The target is an ArsR-family DNA-binding transcriptional regulator from Bacillales, possibly a single domain of it: MNAATFSALAEPNRMNIIELLRDFGALTVGEISNKLDLRMPQSSKHLHVLAKVGLVSVKADANRRIYSIRQESFVEMDKWLESFIRDKEEQFDRFENLLMKKQAIEKSDHDEPR

The starting binder is an antibody Fv: VH: EVQLVESGGGLVQPKGSLKLSCAASGFIFEIDFFNWVRQAPGKGLEWVARIQSKESNYVTYYADSVKDRFTISRDDSQSMLYLQMNNLKTEDTAMYYCVRGALGYWGQGTSVTVSS VL: DIQMTQSPASLSASVGETVTITCRASGNAKKRLAWFQQKQGKSPQLLVYNAKRLEDGVPSRFSGSGSGTQYSLKINSLQPEDFGSYYCQHNRGGRTTFGGGTKLEIK

Here is the predicted structure of the unmutated complex.
Amino acid sequence: MNAATFSALAEPNRMNIIELLRDFGALTVGEISNKLDLRMPQSSKHLHVLAKVGLVSVKADANRRIYSIRQESFVEMDKWLESFIRDKEEQFDRFENLLMKKQAIEKSDHDEPR
Amino acid sequence: EVQLVESGGGLVQPKGSLKLSCAASGFIFEIDFFNWVRQAPGKGLEWVARIQSKESNYVTYYADSVKDRFTISRDDSQSMLYLQMNNLKTEDTAMYYCVRGALGYWGQGTSVTVSS
Amino acid sequence: DIQMTQSPASLSASVGETVTITCRASGNAKKRLAWFQQKQGKSPQLLVYNAKRLEDGVPSRFSGSGSGTQYSLKINSLQPEDFGSYYCQHNRGGRTTFGGGTKLEIK
């Protein structure tokens, strides 16, 4: 997890692009531009920034570039966030973990939504 | 032009099996993720399963109603999405749609009837 | 999983009327909410995504709104082609949830 990744996301258009790719799947620069009402040069610059930090993958298709989410980067971000949340959740005790003695606390991965 | 064409539906008896196919064209199949969504006659939409791209390690997700009975899979070299349906129940009777992405293109569907 | 409760289940209205369909999430959907239209015998078509963004080609008489757990689709000045079924959709954790649907019929 590094500051360059957060800096890349700290722009509304880049956040919106990530959310489009998350929900629609792979999209071209033109499709992203149309969906977000951006000019193609704007979208292309944002996508370059996102690709440089590894948040998106790019694949060439004829004379077009197609972008998609690069999941590994988001897995790293998720792990970093969990280091803050998991410690707090463990401290607050997972209810039935088993309140029994102290070990009650460590049981269920089905208590969290996916 | 994007196309998703489902096939393999038909009439099958309870506890039987059926494999649905979805042929994709007009886009780069291997970098996308896909879903199956079904609709029982006269009823609403129900999400069935999702499979992620190769870059996302082909991770799969299933609705609780079909988990352990249905298997979603894909063949990137043939641009095909599949749904293997085992131990079928009358409740599985529906039109089955192949969907590109979560908000993307929908195929026309293939009909599955599970009846004695 | 977040459950989506859609209301009403059915609705009768006349051409020219304005209708509103609602979708309540069992938890914060964070505006990751879409609306689909399905005409009889056809596949669903996307109308609205991100709670309020219209998909290309969707008439401006459609509008989406909401945040948190409450979302709405409003159809102003109904046209004959607007009759059919409507579904809200939410995506979370790799899974998709649809609302129960609203059947919009001609009065």

The site centres on the target's helix ending at Phe24 and the following loop, Gly25 to Leu27. It extends to a second helix carrying Lys35, to strands carrying Ser57, Lys59, Asp61 and Ile66, and to Gln71. Numbering is sequential along each chain. Binder residues are marked VH or VL, and unmarked residues belong to the target. However plausible they look, all structures and binding effects here are computed, and none has been measured. Each step is compared with the reference, the best design so far, which is initially the starting Fv.

Step 1 combines VH I28K and VH D32N in CDR-H1, and the design ranks worse. VH Ile28 lies against Lys59, Asp61 and Ile66; the lysine loses Asp61, and the nearby salt bridge from VH Glu30 to Lys59 disappears. VH Asn32 keeps the hydrogen bond to the Ala26 backbone. A positive charge beside Lys59 is a plausible cause, although the mutations are not separated.

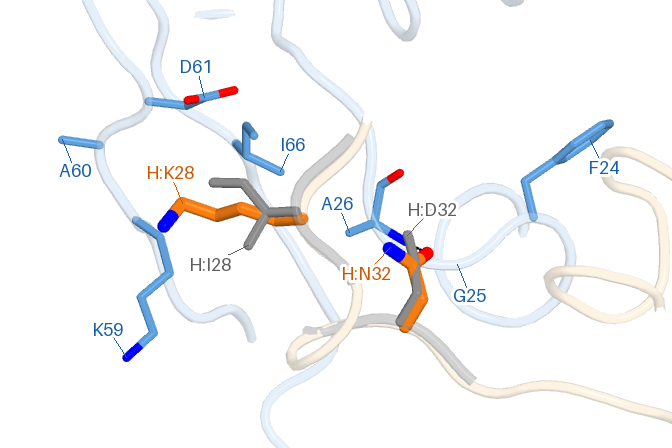
VH I28K and VH D32N near Ala26, Lys59, Asp61 and Ile66, with old side chains in gray, new ones in orange and target residues in blue. Dashes in these pictures mark polar contacts in a single prediction; the description keeps to bonds found in a majority of the models.

In step 2, VL G93N leaves computed binding essentially unchanged. Neither glycine nor asparagine at this CDR-L3 position makes a lasting contact with the target, and the mutation is not kept.

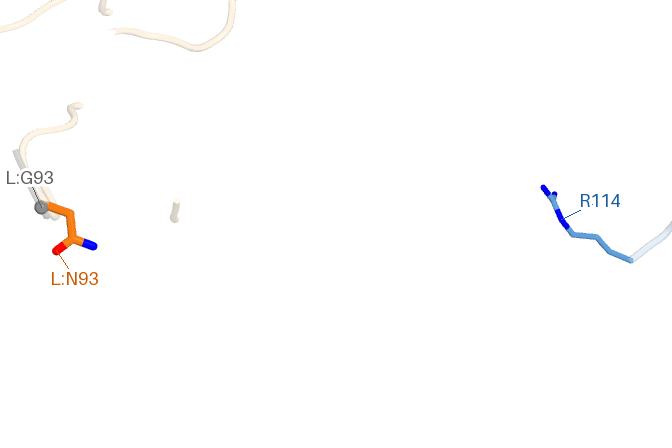
VL G93N, shown with Arg114.

With VH E55H and VH A102Y in step 3, the modelled interface deteriorates. In CDR-H2, VH Glu55 hydrogen-bonds to Ser57, whereas histidine only brushes Gln71 and Glu72. In CDR-H3, the tyrosine retains the main-chain hydrogen bond of VH Ala102 to Asp23 and adds contact with Arg22. Losing the Ser57 bond may outweigh that addition, but either mutation could be responsible.

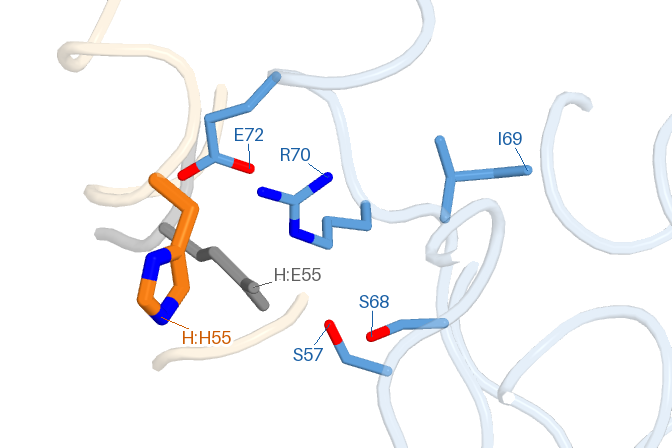
VH E55H near Ser57, Ser68 and Glu72.

Step 4, VL R32W in CDR-L1, is predicted to destabilize the complex. The arginine forms a salt bridge with Asp23 while lying against the like-charged Arg22. Tryptophan stays on Arg22 and gains packing and a hydrogen bond with Glu19, but leaves Asp23. A bulky, mostly nonpolar ring may be a poor match for this charged patch.

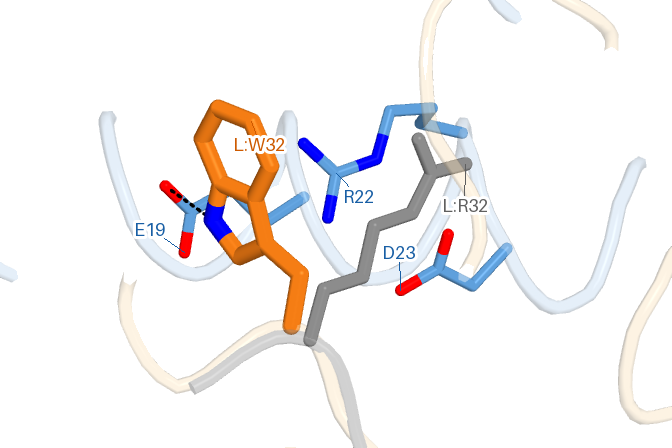
VL R32W beside Glu19, Arg22 and Asp23.

The pairing of VH G101T with VL Y49T in step 5 ranks far worse. The variant cannot be placed reliably on the target, so its contacts are unknown. In the reference, VH Gly101 of CDR-H3 skims Asp23 and Phe24, while the framework residue VL Tyr49 rests on Leu20 and Phe24 and hydrogen-bonds to the Lys35 backbone. Crowding at the glycine and loss of the aromatic ring are both possible causes.

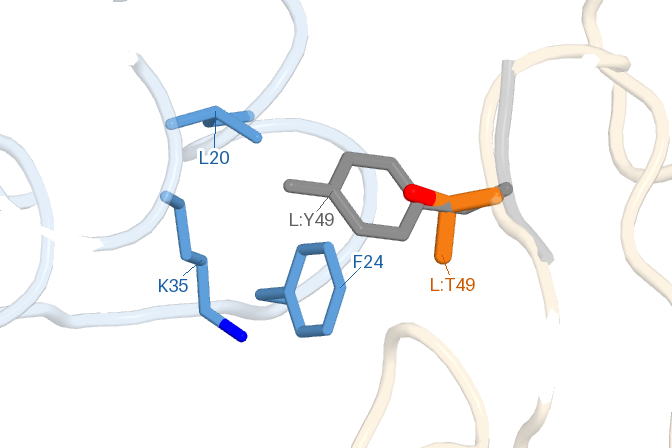
VL Y49T, overlaid on the reference pose, with Leu20, Phe24 and Lys35.

Step 6 introduces VH L103K and VL R53N, and computed binding goes down sharply. VH Leu103 of CDR-H3 lies on Asp23 and Phe24 and makes a main-chain hydrogen bond to Asp23. Lysine still touches both but exchanges that bond for a salt bridge, perhaps a poor trade next to a hydrophobic ring. In CDR-L2, asparagine loses the faint contacts of VL Arg53 with Asn16, Lys35 and Leu36.

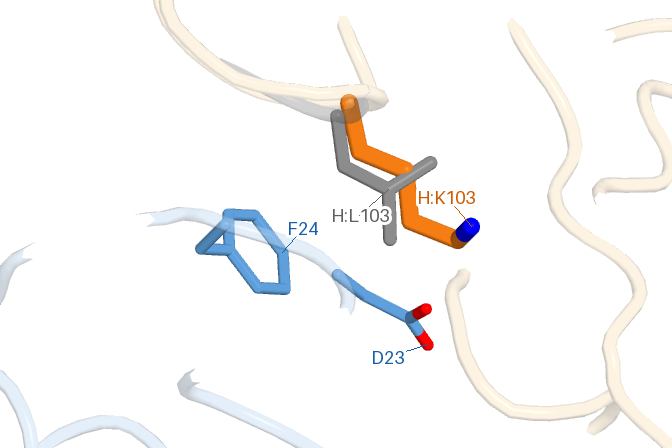
VH L103K against Asp23 and Phe24.

In step 7, the Fv carrying VH I28Q and VH D32S is predicted to bind much worse. The glutamine preserves the isoleucine's contacts and adds a hydrogen bond to Asp61. The serine, apparently too short to reach Ala26, loses the bond to its backbone. This points toward VH position 32, though a cost from replacing the hydrophobic VH Ile28 cannot be excluded.

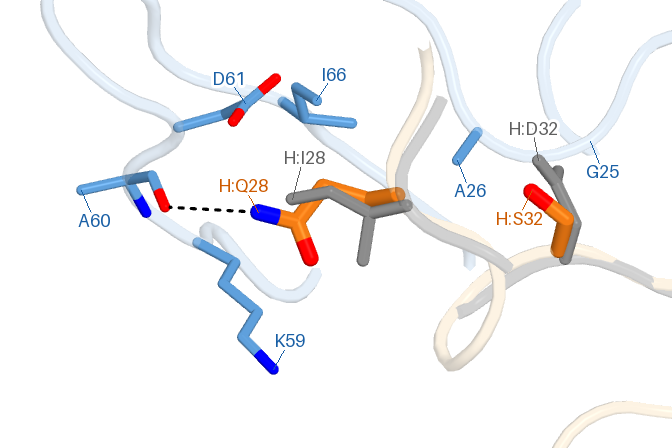
VH I28Q and VH D32S with Ala26, Lys59, Asp61 and Ile66.

VH S56R and VH L103F, made together in step 8, rank far worse. No dependable binding geometry emerges. The reference uses the small VH Ser56 of CDR-H2 to hydrogen-bond to Gln71, and VH Leu103 to cover Asp23 and Phe24. Both replacements are larger and might fit poorly, but their effects cannot be told apart.

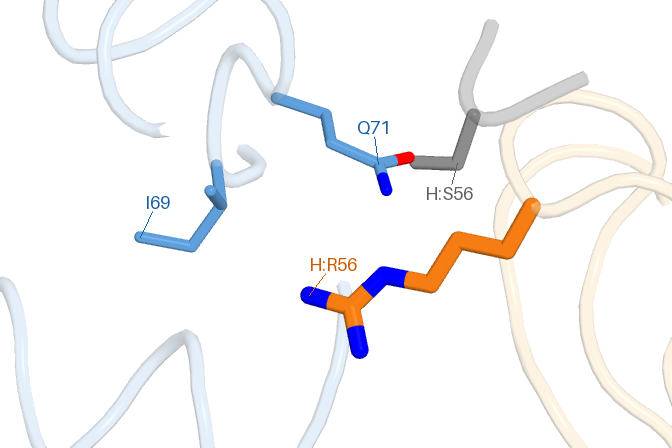
VH S56R near Ile69 and Gln71.

Step 9 makes VH G101Y alone, which is predicted to destabilize the complex severely. The model again finds no convincing placement for the Fv. Glycine has no side chain and can adopt backbone angles that other residues disfavor, so tyrosine may either crowd Asp23 and Phe24 or distort CDR-H3.

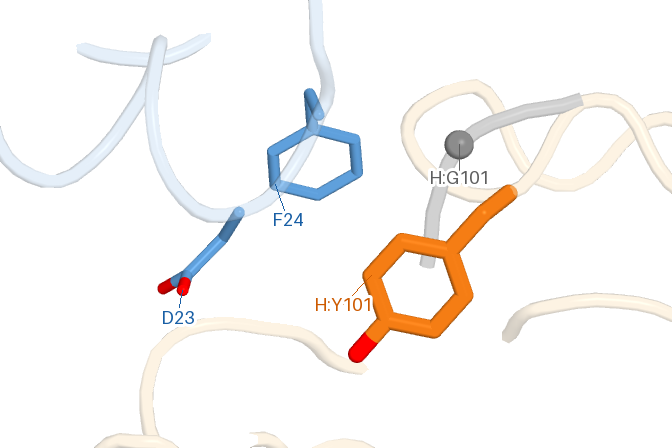
VH G101Y beside Asp23 and Phe24.

In step 10, VH S56N is combined with VL R32Q, and the modelled interface improves. VH Asn56 stays against Gln71 and hydrogen-bonds to the backbone of both Ile69 and Gln71. VL Gln32 keeps contact with Arg22, giving up the Asp23 salt bridge but also the like-charge pairing. Elsewhere, VH Tyr61 gains a hydrogen bond to Gln71 and VH Ile31 touches Lys59. Better backbone bonding and relief of repulsion could each contribute. Both mutations are carried forward in the new reference.

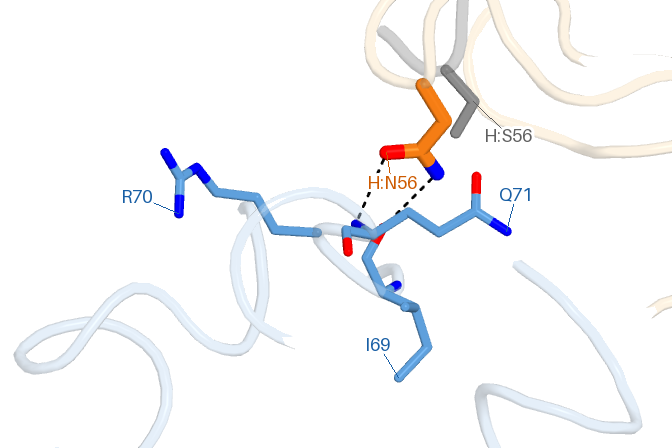
VH S56N with Ile69, Arg70 and Gln71.

Step 11, VL E55N in CDR-L2, ranks about level with the reference. The glutamate's salt bridge to Lys35 gives way to a glancing contact, suggesting that this ion pair contributes little, as is common where water competes for the charges. The glutamate is retained.

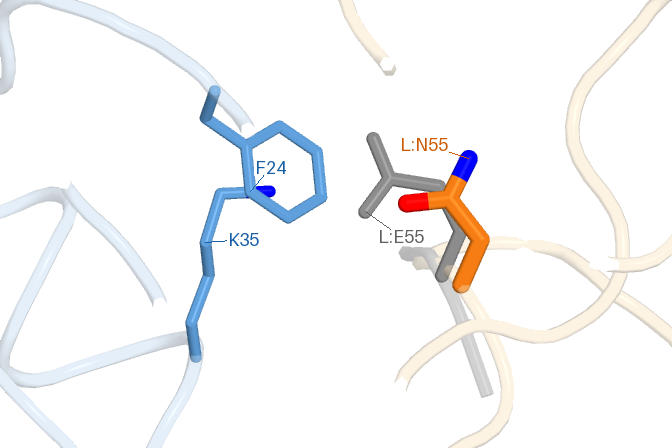
VL E55N near Phe24 and Lys35.

With VH R100E in step 12, computed binding goes down steeply. This CDR-H3 arginine only grazes Phe24 and Ala26, and glutamate does much the same while also grazing Gly25, so the contacts do not explain the result. The charge reversal might disturb the loop's conformation or be unfavorable near the acidic Asp23.

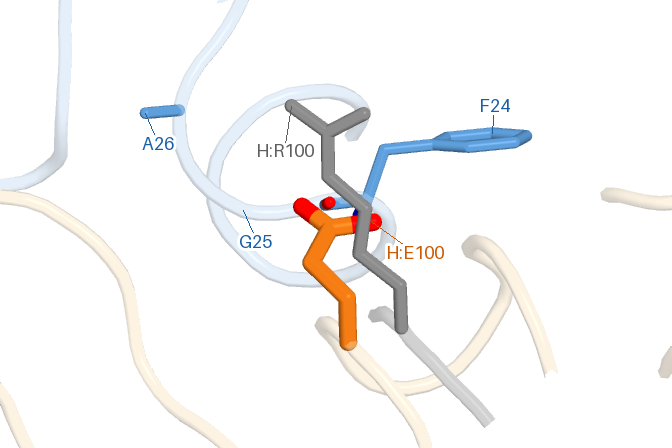
VH R100E with Phe24, Gly25 and Ala26.

Step 13 makes VL R53N by itself, with no appreciable change in computed binding, and the reference stands. The arginine's marginal contacts with Asn16, Lys35 and Leu36 vanish at no evident cost. Although the reference has changed since step 6, this suggests that VH L103K caused most of the decline there.

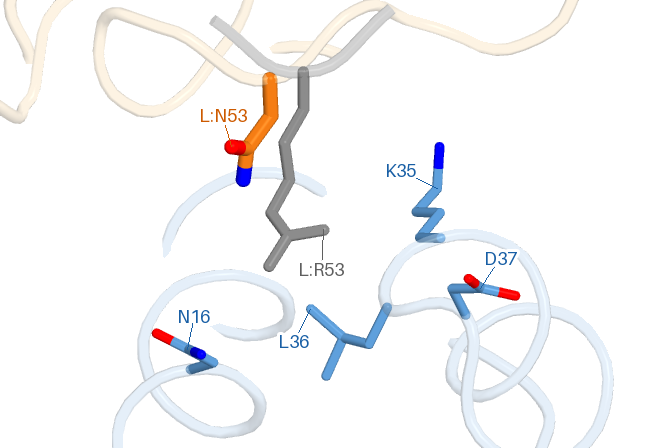
VL R53N near Asn16, Lys35 and Leu36.

The variant in step 14, with VH F33T and VL R53I, is predicted to bind far worse. VH Phe33 of CDR-H1 lies on Gly25, whose lack of a side chain lets a flat ring approach the backbone. Threonine loses that contact, and others fall away too, including the packing of VH Ala102 on Asp23. VL Ile53 has no stable partner, but neither did the tolerated asparagine, so the missing ring is the likelier cause.

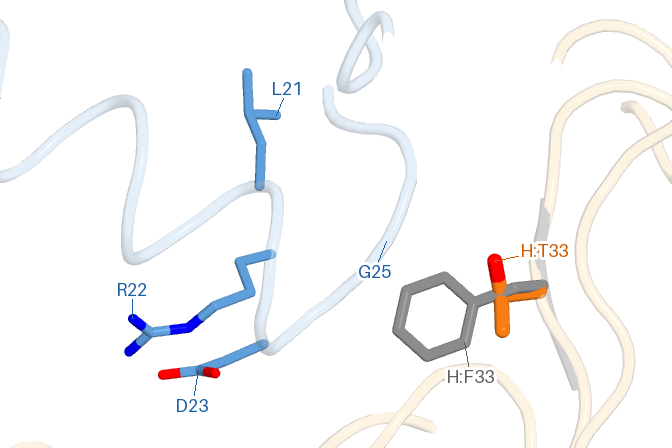
VH F33T near Leu21, Arg22, Asp23 and Gly25.

Step 15, VH D32Q, is predicted to stabilize the complex. Aspartate and glutamine both touch Ala26 and hydrogen-bond to its backbone, so the contacts alone do not account for the gain. The longer, neutral amide may reach the backbone with better geometry or cost less to desolvate. Asparagine also kept this bond in step 1, but came with a second mutation. VH Gln32 joins the reference.

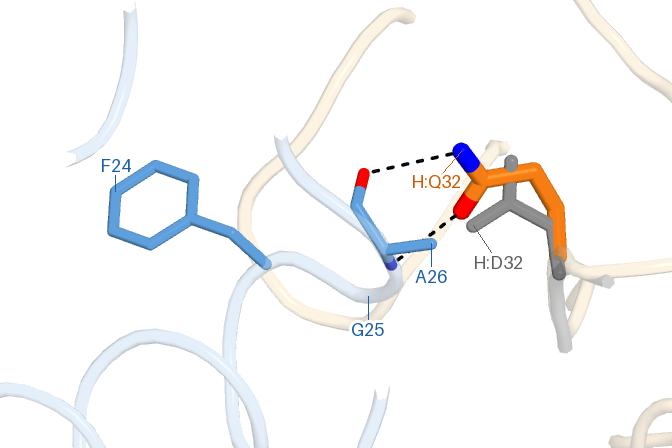
VH D32Q with Phe24, Gly25 and Ala26.

In step 16, VH E30D makes little difference to the modelled interface and is not adopted. The shorter aspartate preserves the salt bridge to Lys59, so either acid appears to serve at this CDR-H1 position.

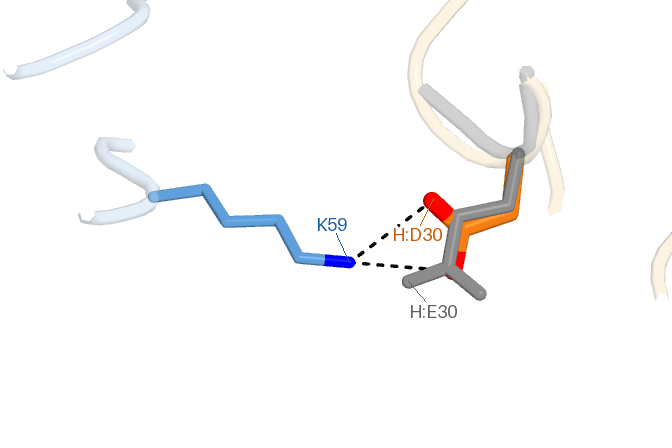
VH E30D beside Lys59.

Step 17 pairs VH Y105R with VL Y49R and ranks worse. VL Arg49 keeps the contact with Phe24 and the hydrogen bond to the Lys35 backbone, but no longer reaches Leu20. In CDR-H3, VH Arg105 loses the tyrosine's slight contact with Glu31. Poorer hydrophobic cover and a new positive charge near Lys35 may explain the result, though neither mutation is isolated.

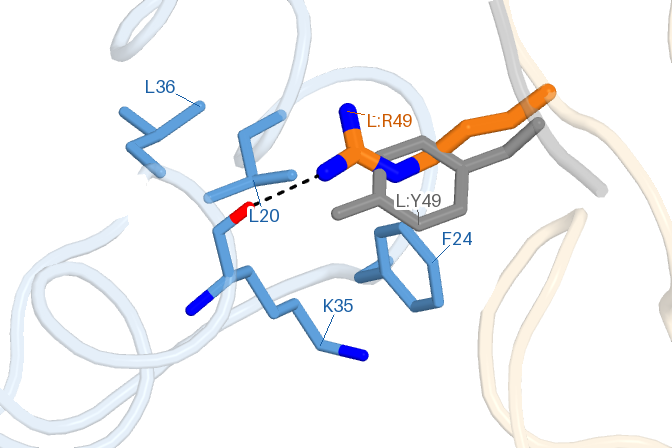
VL Y49R with Leu20, Phe24, Lys35 and Leu36.

VH G101N and VL N50D in step 18 are predicted to destabilize the complex strongly. VH Asn101 adds contact with Phe24 and Gly25 and a hydrogen bond to the Phe24 backbone, while VH Ile28 slips off Ile66. In CDR-L2, VL Asn50 lightly touches Glu19, Arg22 and Asp23, and aspartate places a like charge near Asp23. Repulsion may contribute, but every design that replaces VH Gly101 fares much worse, consistent with a need for glycine there.

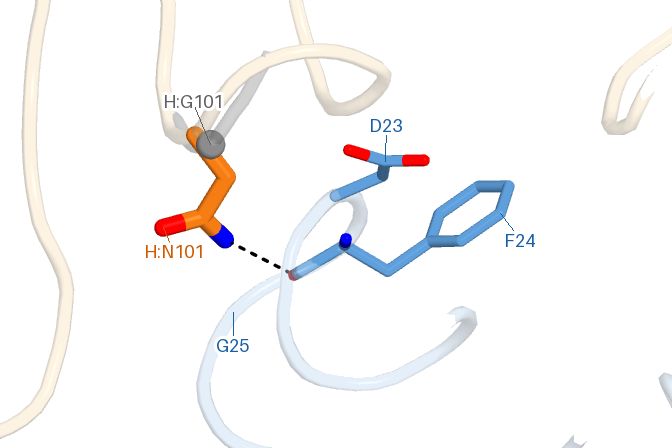
VH G101N with Asp23, Phe24 and Gly25.

The best design overall is that of step 15, carrying VH D32Q, VH S56N and VL R32Q: VH: EVQLVESGGGLVQPKGSLKLSCAASGFIFEIQFFNWVRQAPGKGLEWVARIQSKENNYVTYYADSVKDRFTISRDDSQSMLYLQMNNLKTEDTAMYYCVRGALGYWGQGTSVTVSS VL: DIQMTQSPASLSASVGETVTITCRASGNAKKQLAWFQQKQGKSPQLLVYNAKRLEDGVPSRFSGSGSGTQYSLKINSLQPEDFGSYYCQHNRGGRTTFGGGTKLEIK

It ranks far better than the starting Fv, and its interface is modelled with confidence. In this model, VL Gln32 also hydrogen-bonds to Asp23, providing a neutral partner in place of the original salt bridge.

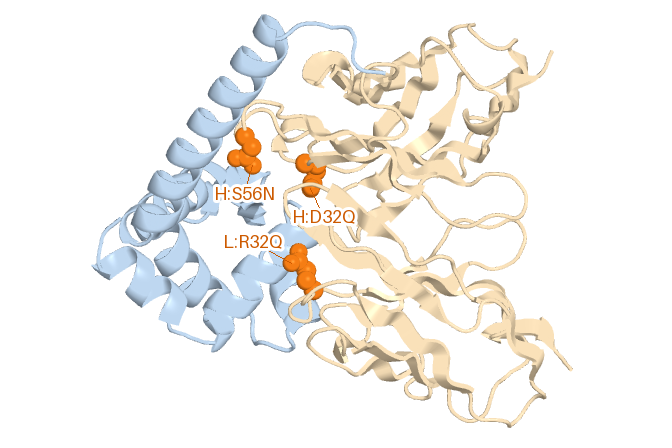
The whole final complex, with the target in pale blue, the binder in pale orange and the side chains that differ from the start as orange spheres.

The predictions favor a binder that fits closely around the target's segment from Asp23 to Ala26. VH Ala102 and VH Leu103 bond to the Asp23 backbone, with glycine preferred at VH 101 and arginine over glutamate at VH 100. Hydrophobic side chains cover the nonpolar surface: VH Leu103, VL Leu46 and VL Tyr49 on Phe24, VH Phe33 on Gly25, and VH Ile28 and VH Ile31 on Ile66. Neutral amides suit the polar positions, with VH Gln32 at the Ala26 backbone, VH Asn56 at the Ile69 and Gln71 backbone, and VL Gln32 between Arg22 and Asp23, although the last two are supported only as a pair. VH Glu55 at Ser57 and an acid at VH 30 facing Lys59 appear worth keeping, whereas VL 53, 55 and 93 tolerate asparagine.

The predictions disfavor tryptophan at VL 32, bulk at VH 101 and glutamate at VH 100. Paired mutations also caution against small residues at VH 32, VH 33 and VL 49, positive charge at VH 28, VH 103 and VL 49, and an acid at VL 50. An added hydrogen bond or salt bridge does not by itself make a design rank better against this target.